# Fitting a minibinder to a YceI family protein

A phenylalanine lies on one strand of this site, among serines, tyrosines and charged loops. It belongs to the target, a YceI family protein from Pseudomonadota, which a 71-residue minibinder meets mainly through its third and fourth helices.

Target sequence: MFRPFATAFMTLAMTAPAIAAEPGGTITGTIDGQQVELSISPTQSDYSGSLEDRWISVSLVVYDRALAQRDIGTVFISFEGFGEVVGDEITLMEVQAYINDTSPARSYYAEYSAYAEENPLAQTVTSVTEAGNLLTVSGTVTGTLTSVERMGLRNPDPDDTLEIDLSFDAVVVRLDGE

Starting binder: MESFEEQFERLVKEGDVEGLEKLLKKALKSSDRKVFRRYLRNRLIRQGPLGNKKVADVVEEYYEEFLEIDQ

Predicted structure:
């Protein structure tokens, strides 16, 4: 009769090293029913203001020229607000996306405004934390973008829309002017 | 002396495409390029139309240059 030999498993408790925040991030979810995982540009994205001043404006940019020649390669998400810049303290959020599955590419835009009676977008900015000149943000935006001729809101076509359901997680660098 | 914003808005109002091109080329080489890029994006999205089509075309074309240089 063989006695089982107890094998001691040493559980190595591994504490991950603290990783300093670096600019960049991701936008994930769906655009026009297509699953996306987009990389937020660390050099083209930024924020202004501060939590100390109780006002912040964030600009998240996805711009990949190689992807822009195939499908969805350009997405902008911007938002601003007062106080801690989460939840109902968000006063404005804007989303623009370029769809490059046809030639020419089509541009789609919508905005959320805290002061509008109706919004095509629903947003939830869940976390905004500031450390030095870096801002870590996360949230979601869902709703309907409307085709526009150009970035400048030219000739919107309310019969040409696309749906978004996006989550964003990013670290952005404070835009230092003057 | 006019700031970048003041020059930009005056040229847009005047419809001066050549003046805008000159201003935007200079801004691309400036150490404040990222400040101007942020202004241009906000202007394109938030602050209403850019006048006529030729003005909108040149501003959007140069805004892409601001994005490309920092890619």
């Amino acid at each position: 009769m063989f006695r089982p030999f107890a094998t001691a498993f040493m559980t190595l408790a591994m504490t991950a090293p603290a990783i300093a925040a670096e600019p960049g991030g991701t936008i994930t979810g769906t655009i026009d029913g297509q699953q996306v995982e987009l990389s937020i540009s660390p050099t083209q994205s930024d924020y202004s203001g501060s939590l100390e001043d109780r006002w912040i404006s964030v600009s998240l940019v996805v711009y990949d020229r190689a992807l822009a020649q195939r499908d969805i390669g350009t997405v902008f998400i911007s938002f601003e607000g007062f106080g801690e810049v989460v939840g109902d303290e968000i006063t404005l959020m804007e989303v623009q996306a370029y769809i490059n599955d046809t030639s020419p590419a089509r541009s789609y835009y919508a905005e959320y405004s805290a002061y509008a009676e109706e919004n095509p977008l629903a947003q939830t900015v869940t976390s905004v934390t500031e450390a030095g000149n870096l801002l870590t943000v996360s949230g979601t935006v869902t709703g309907t973008l409307t085709s526009v001729e150009r970035m400048g809101l030219r000739n919107p076509d309310p019969d040409d829309t696309l749906e978004i359901d996006l989550s964003f997680d990013a670290v952005v660098v404070r835009l230092d002017g003057e | 002396m006019e700031s970048f914003e003041e020059q930009f808005e005056r040229l847009v109002k005047e419809g001066d495409v050549e003046g805008l091109e000159k201003l935007l080329k200079k801004a691309l080489k400036s150490s404040d390029r990222k400040v101007f890029r942020r202004y241009l994006r906000n202007r394109l999205i938030r602050q209403g139309p850019l006048g006529n089509k030729k003005v909108a075309d040149v501003v959007e074309e140069y805004y892409e240059e601001f994005l490309e240089i920092d890619q």

Every structure and effect on binding here comes from computation, not experiment. Each variant is made from, and compared with, the baseline, meaning the best design so far. Edited residues are the binder's, and the residues they touch are the target's.

## The faces of helices 3 and 4

Q: On helix 4, D57 forms a salt bridge with R150, and the binder's Y63 rests on F76. What do D57→L and Y63→L do?

A: Predicted affinity decreases sharply, and no reliable pose emerges. Losing a charge pair and an aromatic contact could each matter, but their shares are unknown.

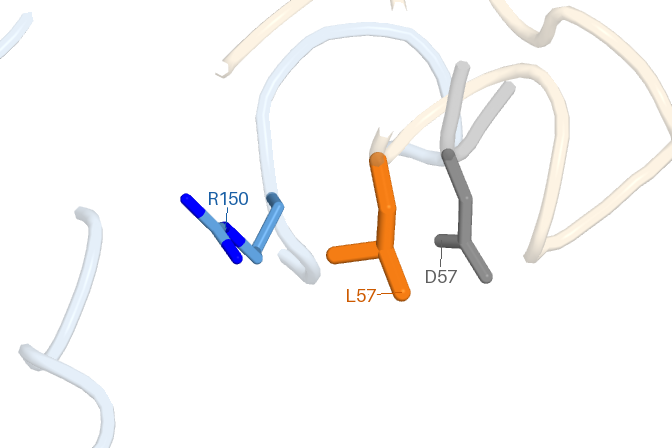
D57→L beside the target's R150, with the old side chain gray, the new one orange and target residues blue. These views use one predicted model apiece and draw its polar contacts as dashes; the description keeps to bonds found in a majority of the models.

Q: R41 on helix 3 hydrogen-bonds to S59 and touches F76. E68 on helix 4 pairs with R65 and hydrogen-bonds to the target's Y63. How do R41→Q and E68→I fare?

A: Predicted affinity holds about steady, so the baseline stays. Q41 keeps the S59 bond, and I68 lies against the target's Y63. Neither original charge seems essential.

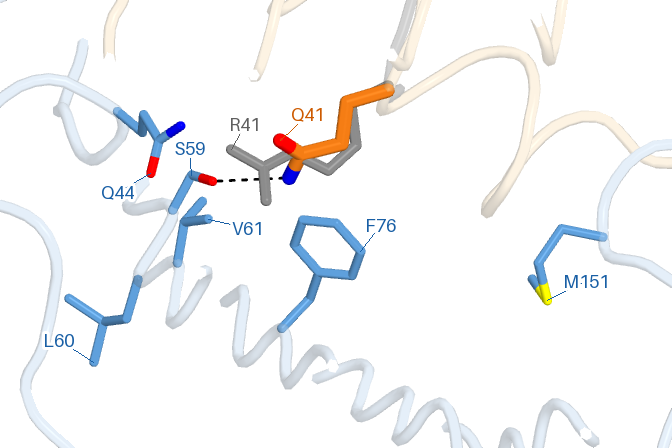
R41→Q near the target's S59, V61 and F76.

Q: R37 on helix 3 bonds to the T43 backbone and leans on Q44, while Q71, at the binder's tip, touches the target's Y63. What follows from R37→T and Q71→W?

A: The pair is predicted to diminish binding. T37 only grazes Q44, and W71 only grazes T43. Tryptophan's large ring apparently finds little to settle against.

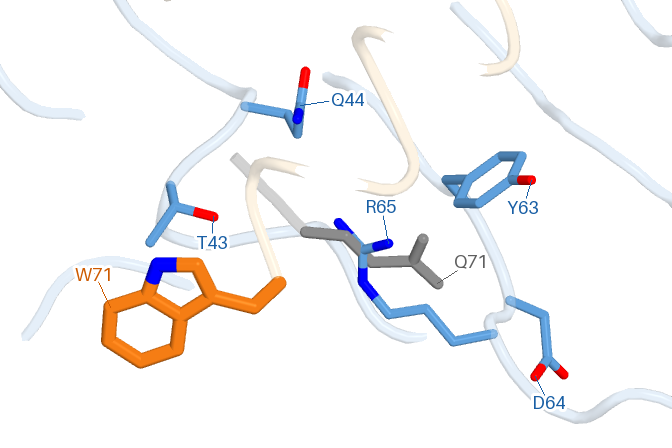
Q71→W near the target's T43, Q44 and Y63.

Q: I45 on helix 3 nestles against E94, Y109 and M151. L67 on helix 4 touches Q44 and the target's Y63, and its backbone bonds to Q44. What about I45→D with L67→Q?

A: Predicted affinity decreases steeply, leaving no trustworthy pose. Both edits make nonpolar contacts polar, and an aspartate crowded beside E94 is plausibly costly.

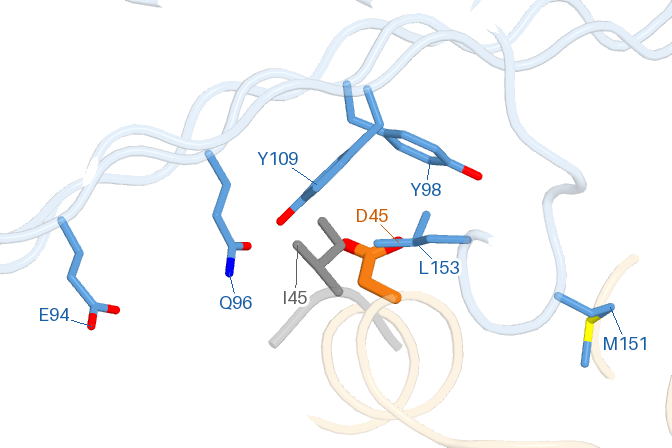
I45→D among the target's E94, Y109 and M151.

## The helix 3 arginines and the far end of helix 4

Q: R38 forms a salt bridge with D46, hydrogen-bonds to S57's side chain and backbone, and touches S59 and L175. G51, in a loop, has no lasting contact. What happens with R38→L and G51→E?

A: Predicted affinity decreases. L38 retains only L175, and E51 just brushes L153. Leucine cannot supply arginine's charge or hydrogen bonds, the likely cost, though replacing a loop glycine may also matter.

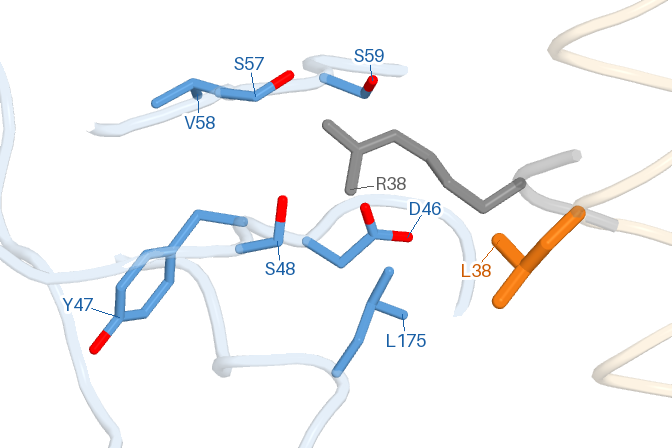
R38→L near the target's D46, S57, S59 and L175.

Q: R46 on helix 3 forms salt bridges with E80 and E94 and touches L92. A56 on helix 4 scarcely reaches R150. Where do R46→M and A56→D lead?

A: They are predicted to diminish binding greatly, and the complex cannot be placed with confidence. Methionine offers the glutamates no charge partner, while aspartate may be awkward in alanine's small space.

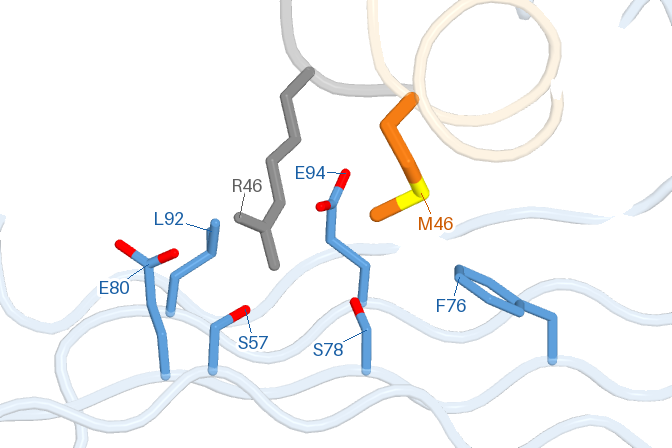
R46→M near the target's E80, L92 and E94.

Q: R38 engages D46 and S57, and R41 engages S59 and F76. What comes of R38→F with R41→E?

A: A large decrease in predicted affinity, with no dependable pose. Two positive charges disappear and a negative one arrives near the target's D46, probably a poor electrostatic match.

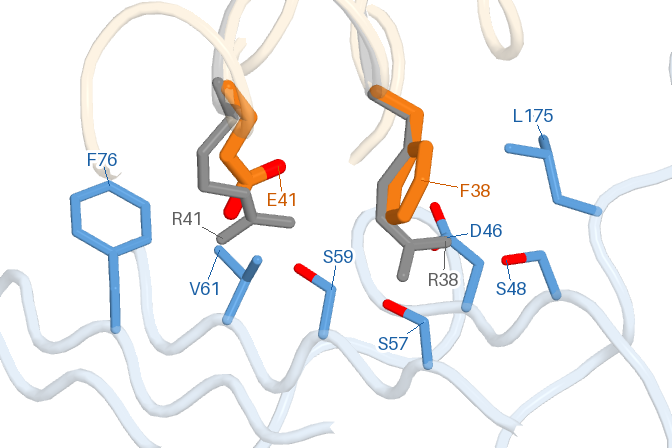
R38→F and R41→E laid onto the earlier design's pose, near the target's D46, S57, S59 and F76.

Q: On helix 4, E64 lightly touches the target's Y63, and L67 sits against that tyrosine and Q44. What is the effect of E64→Q and L67→F?

A: Together they are predicted to diminish binding. Q64 has no steady partner, while F67 keeps leucine's contacts and adds V61 and F76. The contacts do not explain the loss, a reminder that touching more need not mean fitting better.

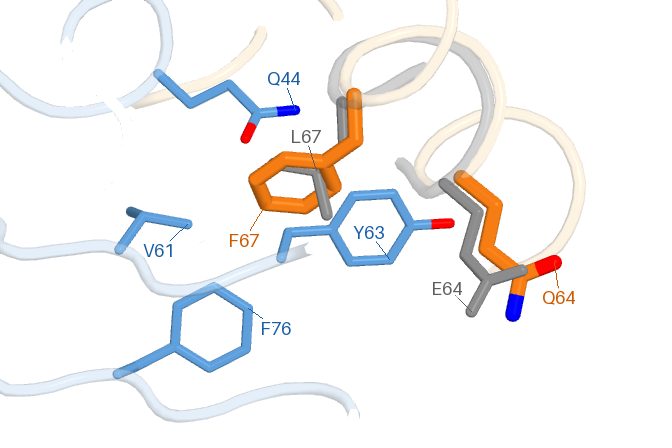
L67→F and E64→Q near the target's Q44, V61, Y63 and F76.

Q: With R46 bridging E80 and E94, and E64 skimming the target's Y63, how do R46→T and E64→K turn out?

A: Predicted affinity decreases. T46 touches only Q96, and K64 still skims the tyrosine. Threonine's lack of reach and charge is a likely cause, though the charge reversal at 64 may contribute.

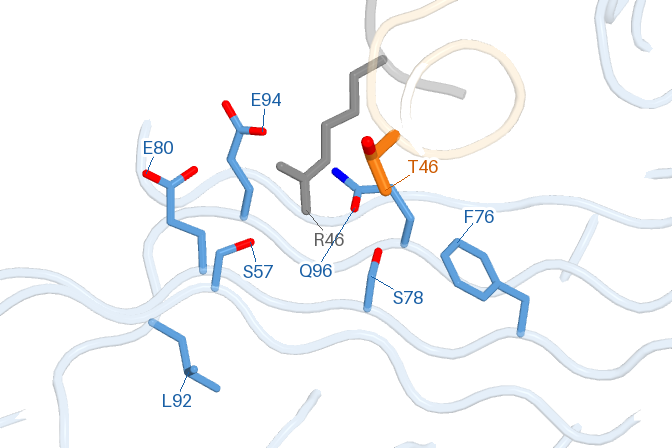
R46→T near the target's E80, E94 and Q96.

Q: The binder's Y63 lies on F76, and L67 on Q44 and the target's Y63. What results from Y63→L and L67→I?

A: The variant is predicted to diminish binding severely. I67 keeps the same partners, but L63 loses steady contact with the target. Both variants carrying Y63→L fare very poorly, suggesting that F76 favors the longer aromatic side chain here.

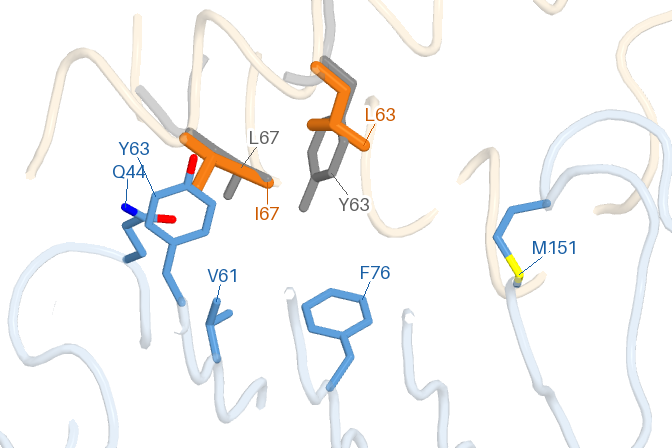
L67→I and Y63→L near the target's Q44, Y63 and F76.

## The side facing the R150 loop

Q: On helix 3, L44 touches M151, while R37 contacts T43 and Q44. What do R37→S and L44→M bring?

A: Predicted affinity is essentially unchanged, and the baseline is kept. S37 hardly reaches Q44, whereas M44 touches M151 and G152 and bonds to R154 through its backbone. Either both edits are mild or a gain offsets a loss.

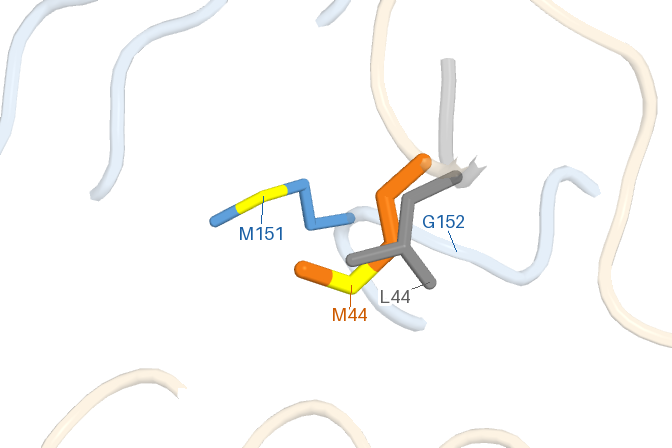
L44→M beside the target's M151 and G152.

Q: N52, in the loop before helix 4, has no steady partner, and D57 pairs with R150. How do N52→D and D57→E perform?

A: They are predicted to boost binding, and both enter the baseline. D52 grazes L153, and E57 lies against R150 without the former salt bridge. The binder's A56 now meets G152, and its K53 no longer sits close to the like-charged R150. Easing that repulsion may help, but earlier variants lose it without benefit, so the cause is uncertain.

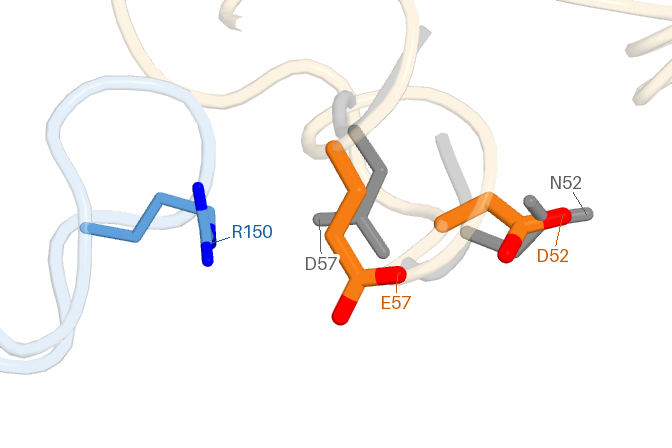
D57→E and N52→D, with the target's R150.

## The sheet and its edges

Q: In this baseline, V35 on helix 3 brushes L175, D176 and E178, while R38 touches L175 and bonds to the backbones of L175 and G177. What changes with V35→S and R38→M?

A: Predicted affinity decreases. S35 has no lasting contact, and M38 keeps only its packing against L175. The binder's E60 also loses its G152 backbone bond. As with leucine, a nonpolar chain seems unable to replace arginine's polar tip.

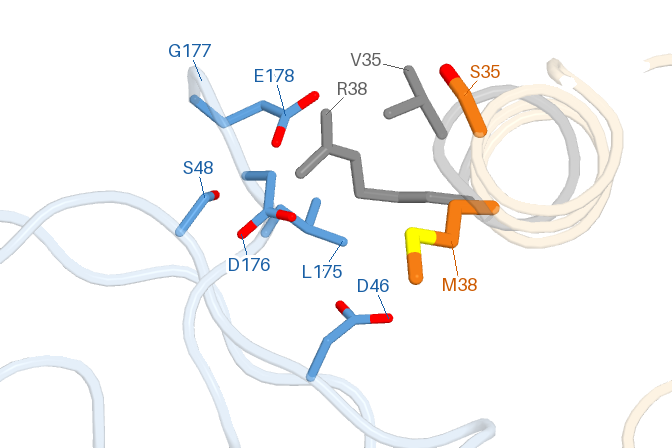
R38→M and V35→S near the target's D46, L175, G177 and E178.

Q: R41 now pairs with D46 and hydrogen-bonds to S59. I45 touches F76, E94, Q96 and M151, and its backbone bonds to Y109 and R154. What do R41→M and I45→L yield?

A: Predicted affinity increases, and both edits are carried forward. M41 rests on F76. L45 keeps the backbone bonds, leaves E94 and adds packing against Y98 and Y109, while the binder's R38 regains its salt bridge with D46. Nonpolar chains probably suit this aromatic patch, though neither edit can be credited alone.

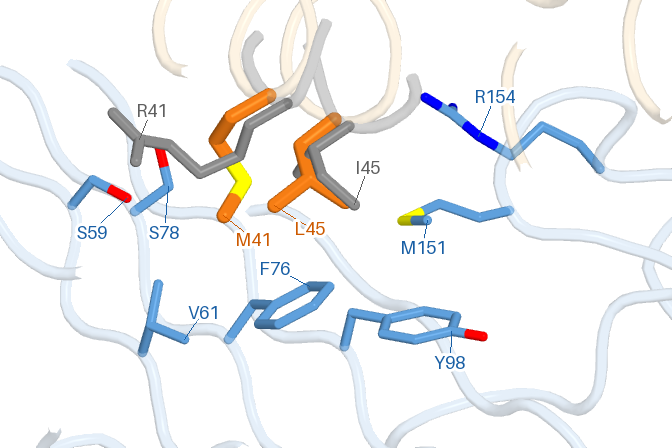
I45→L and R41→M near the target's F76, Y98, M151 and R154.

Q: R38 again engages D46 and S57. R46 now touches Q96 and hydrogen-bonds to S57, S78 and the backbones of V58 and F79. What is the outcome of R38→H and R46→L?

A: They are predicted to diminish binding by a wide margin. H38 hydrogen-bonds to D46 and touches L175 but loses S57, and L46 keeps only Q96. Shorter, largely uncharged side chains apparently cannot sustain this polar network.

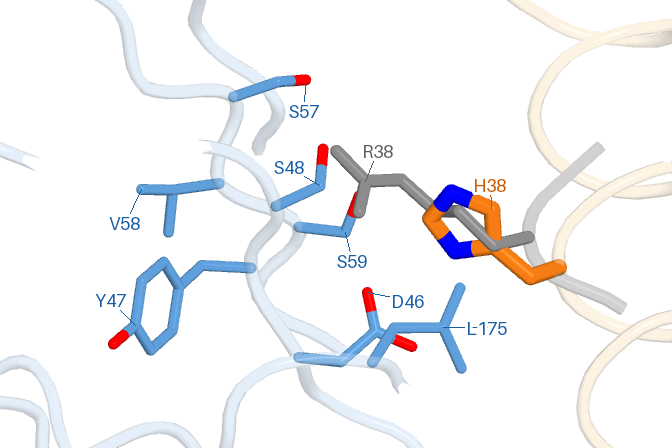
R38→H near the target's D46, S57, S59 and L175.

Q: On helix 4, E64 makes slight contact with the target's Y63, and the D70 backbone bonds to T43. What about E64→F and D70→N?

A: Predicted affinity decreases substantially. F64 settles against the target's Y63 and Y98, and N70 keeps the T43 bond, but the binder's Q47 and E60 lose their bonds to R154 and G152. The ring may shift the binder away from that loop, although the contacts leave the size of the loss unexplained.

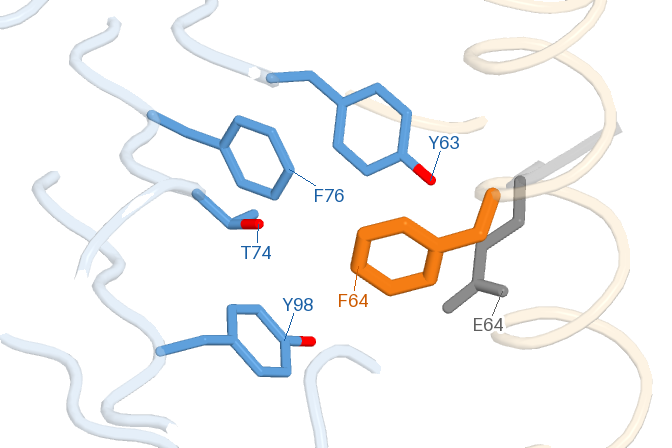
E64→F near the target's Y63, F76 and Y98.

## What this target wants

The best design carries R41→M, I45→L, N52→D and D57→E. Its modelled interface is confident, and its predicted affinity is far above that of the start.

Final binder: MESFEEQFERLVKEGDVEGLEKLLKKALKSSDRKVFRRYLMNRLLRQGPLGDKKVAEVVEEYYEEFLEIDQ

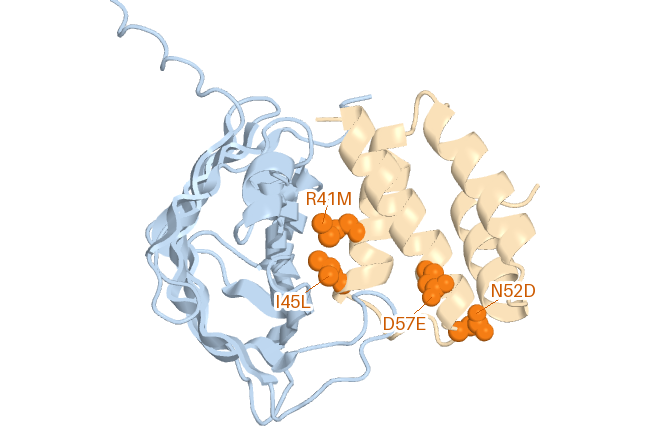
The whole final complex, with the target pale blue, the binder pale orange and side chains that differ from the start as orange spheres.

The predictions favor arginine at binder positions 38 and 46, reaching the target's D46, S57, S78 and exposed strand backbone. Every variant replacing either one is predicted to diminish binding.

Around the target's F76, Y98, Y109 and M151, they favor nonpolar and aromatic side chains: methionine at 41, leucine at 45 and 67, and tyrosine at 63. Along the R150 loop, they favor glutamates at 57 and 60, with aspartate at 52, although position 60 is never varied. Positions 37, 44 and 68 appear more tolerant.

The predictions argue against acids at 41 or 45, leucine at 63, replacing E64, and adding large rings at 67 or 71 merely to gain contact. Because the edits always come in pairs, each single-position preference remains an inference.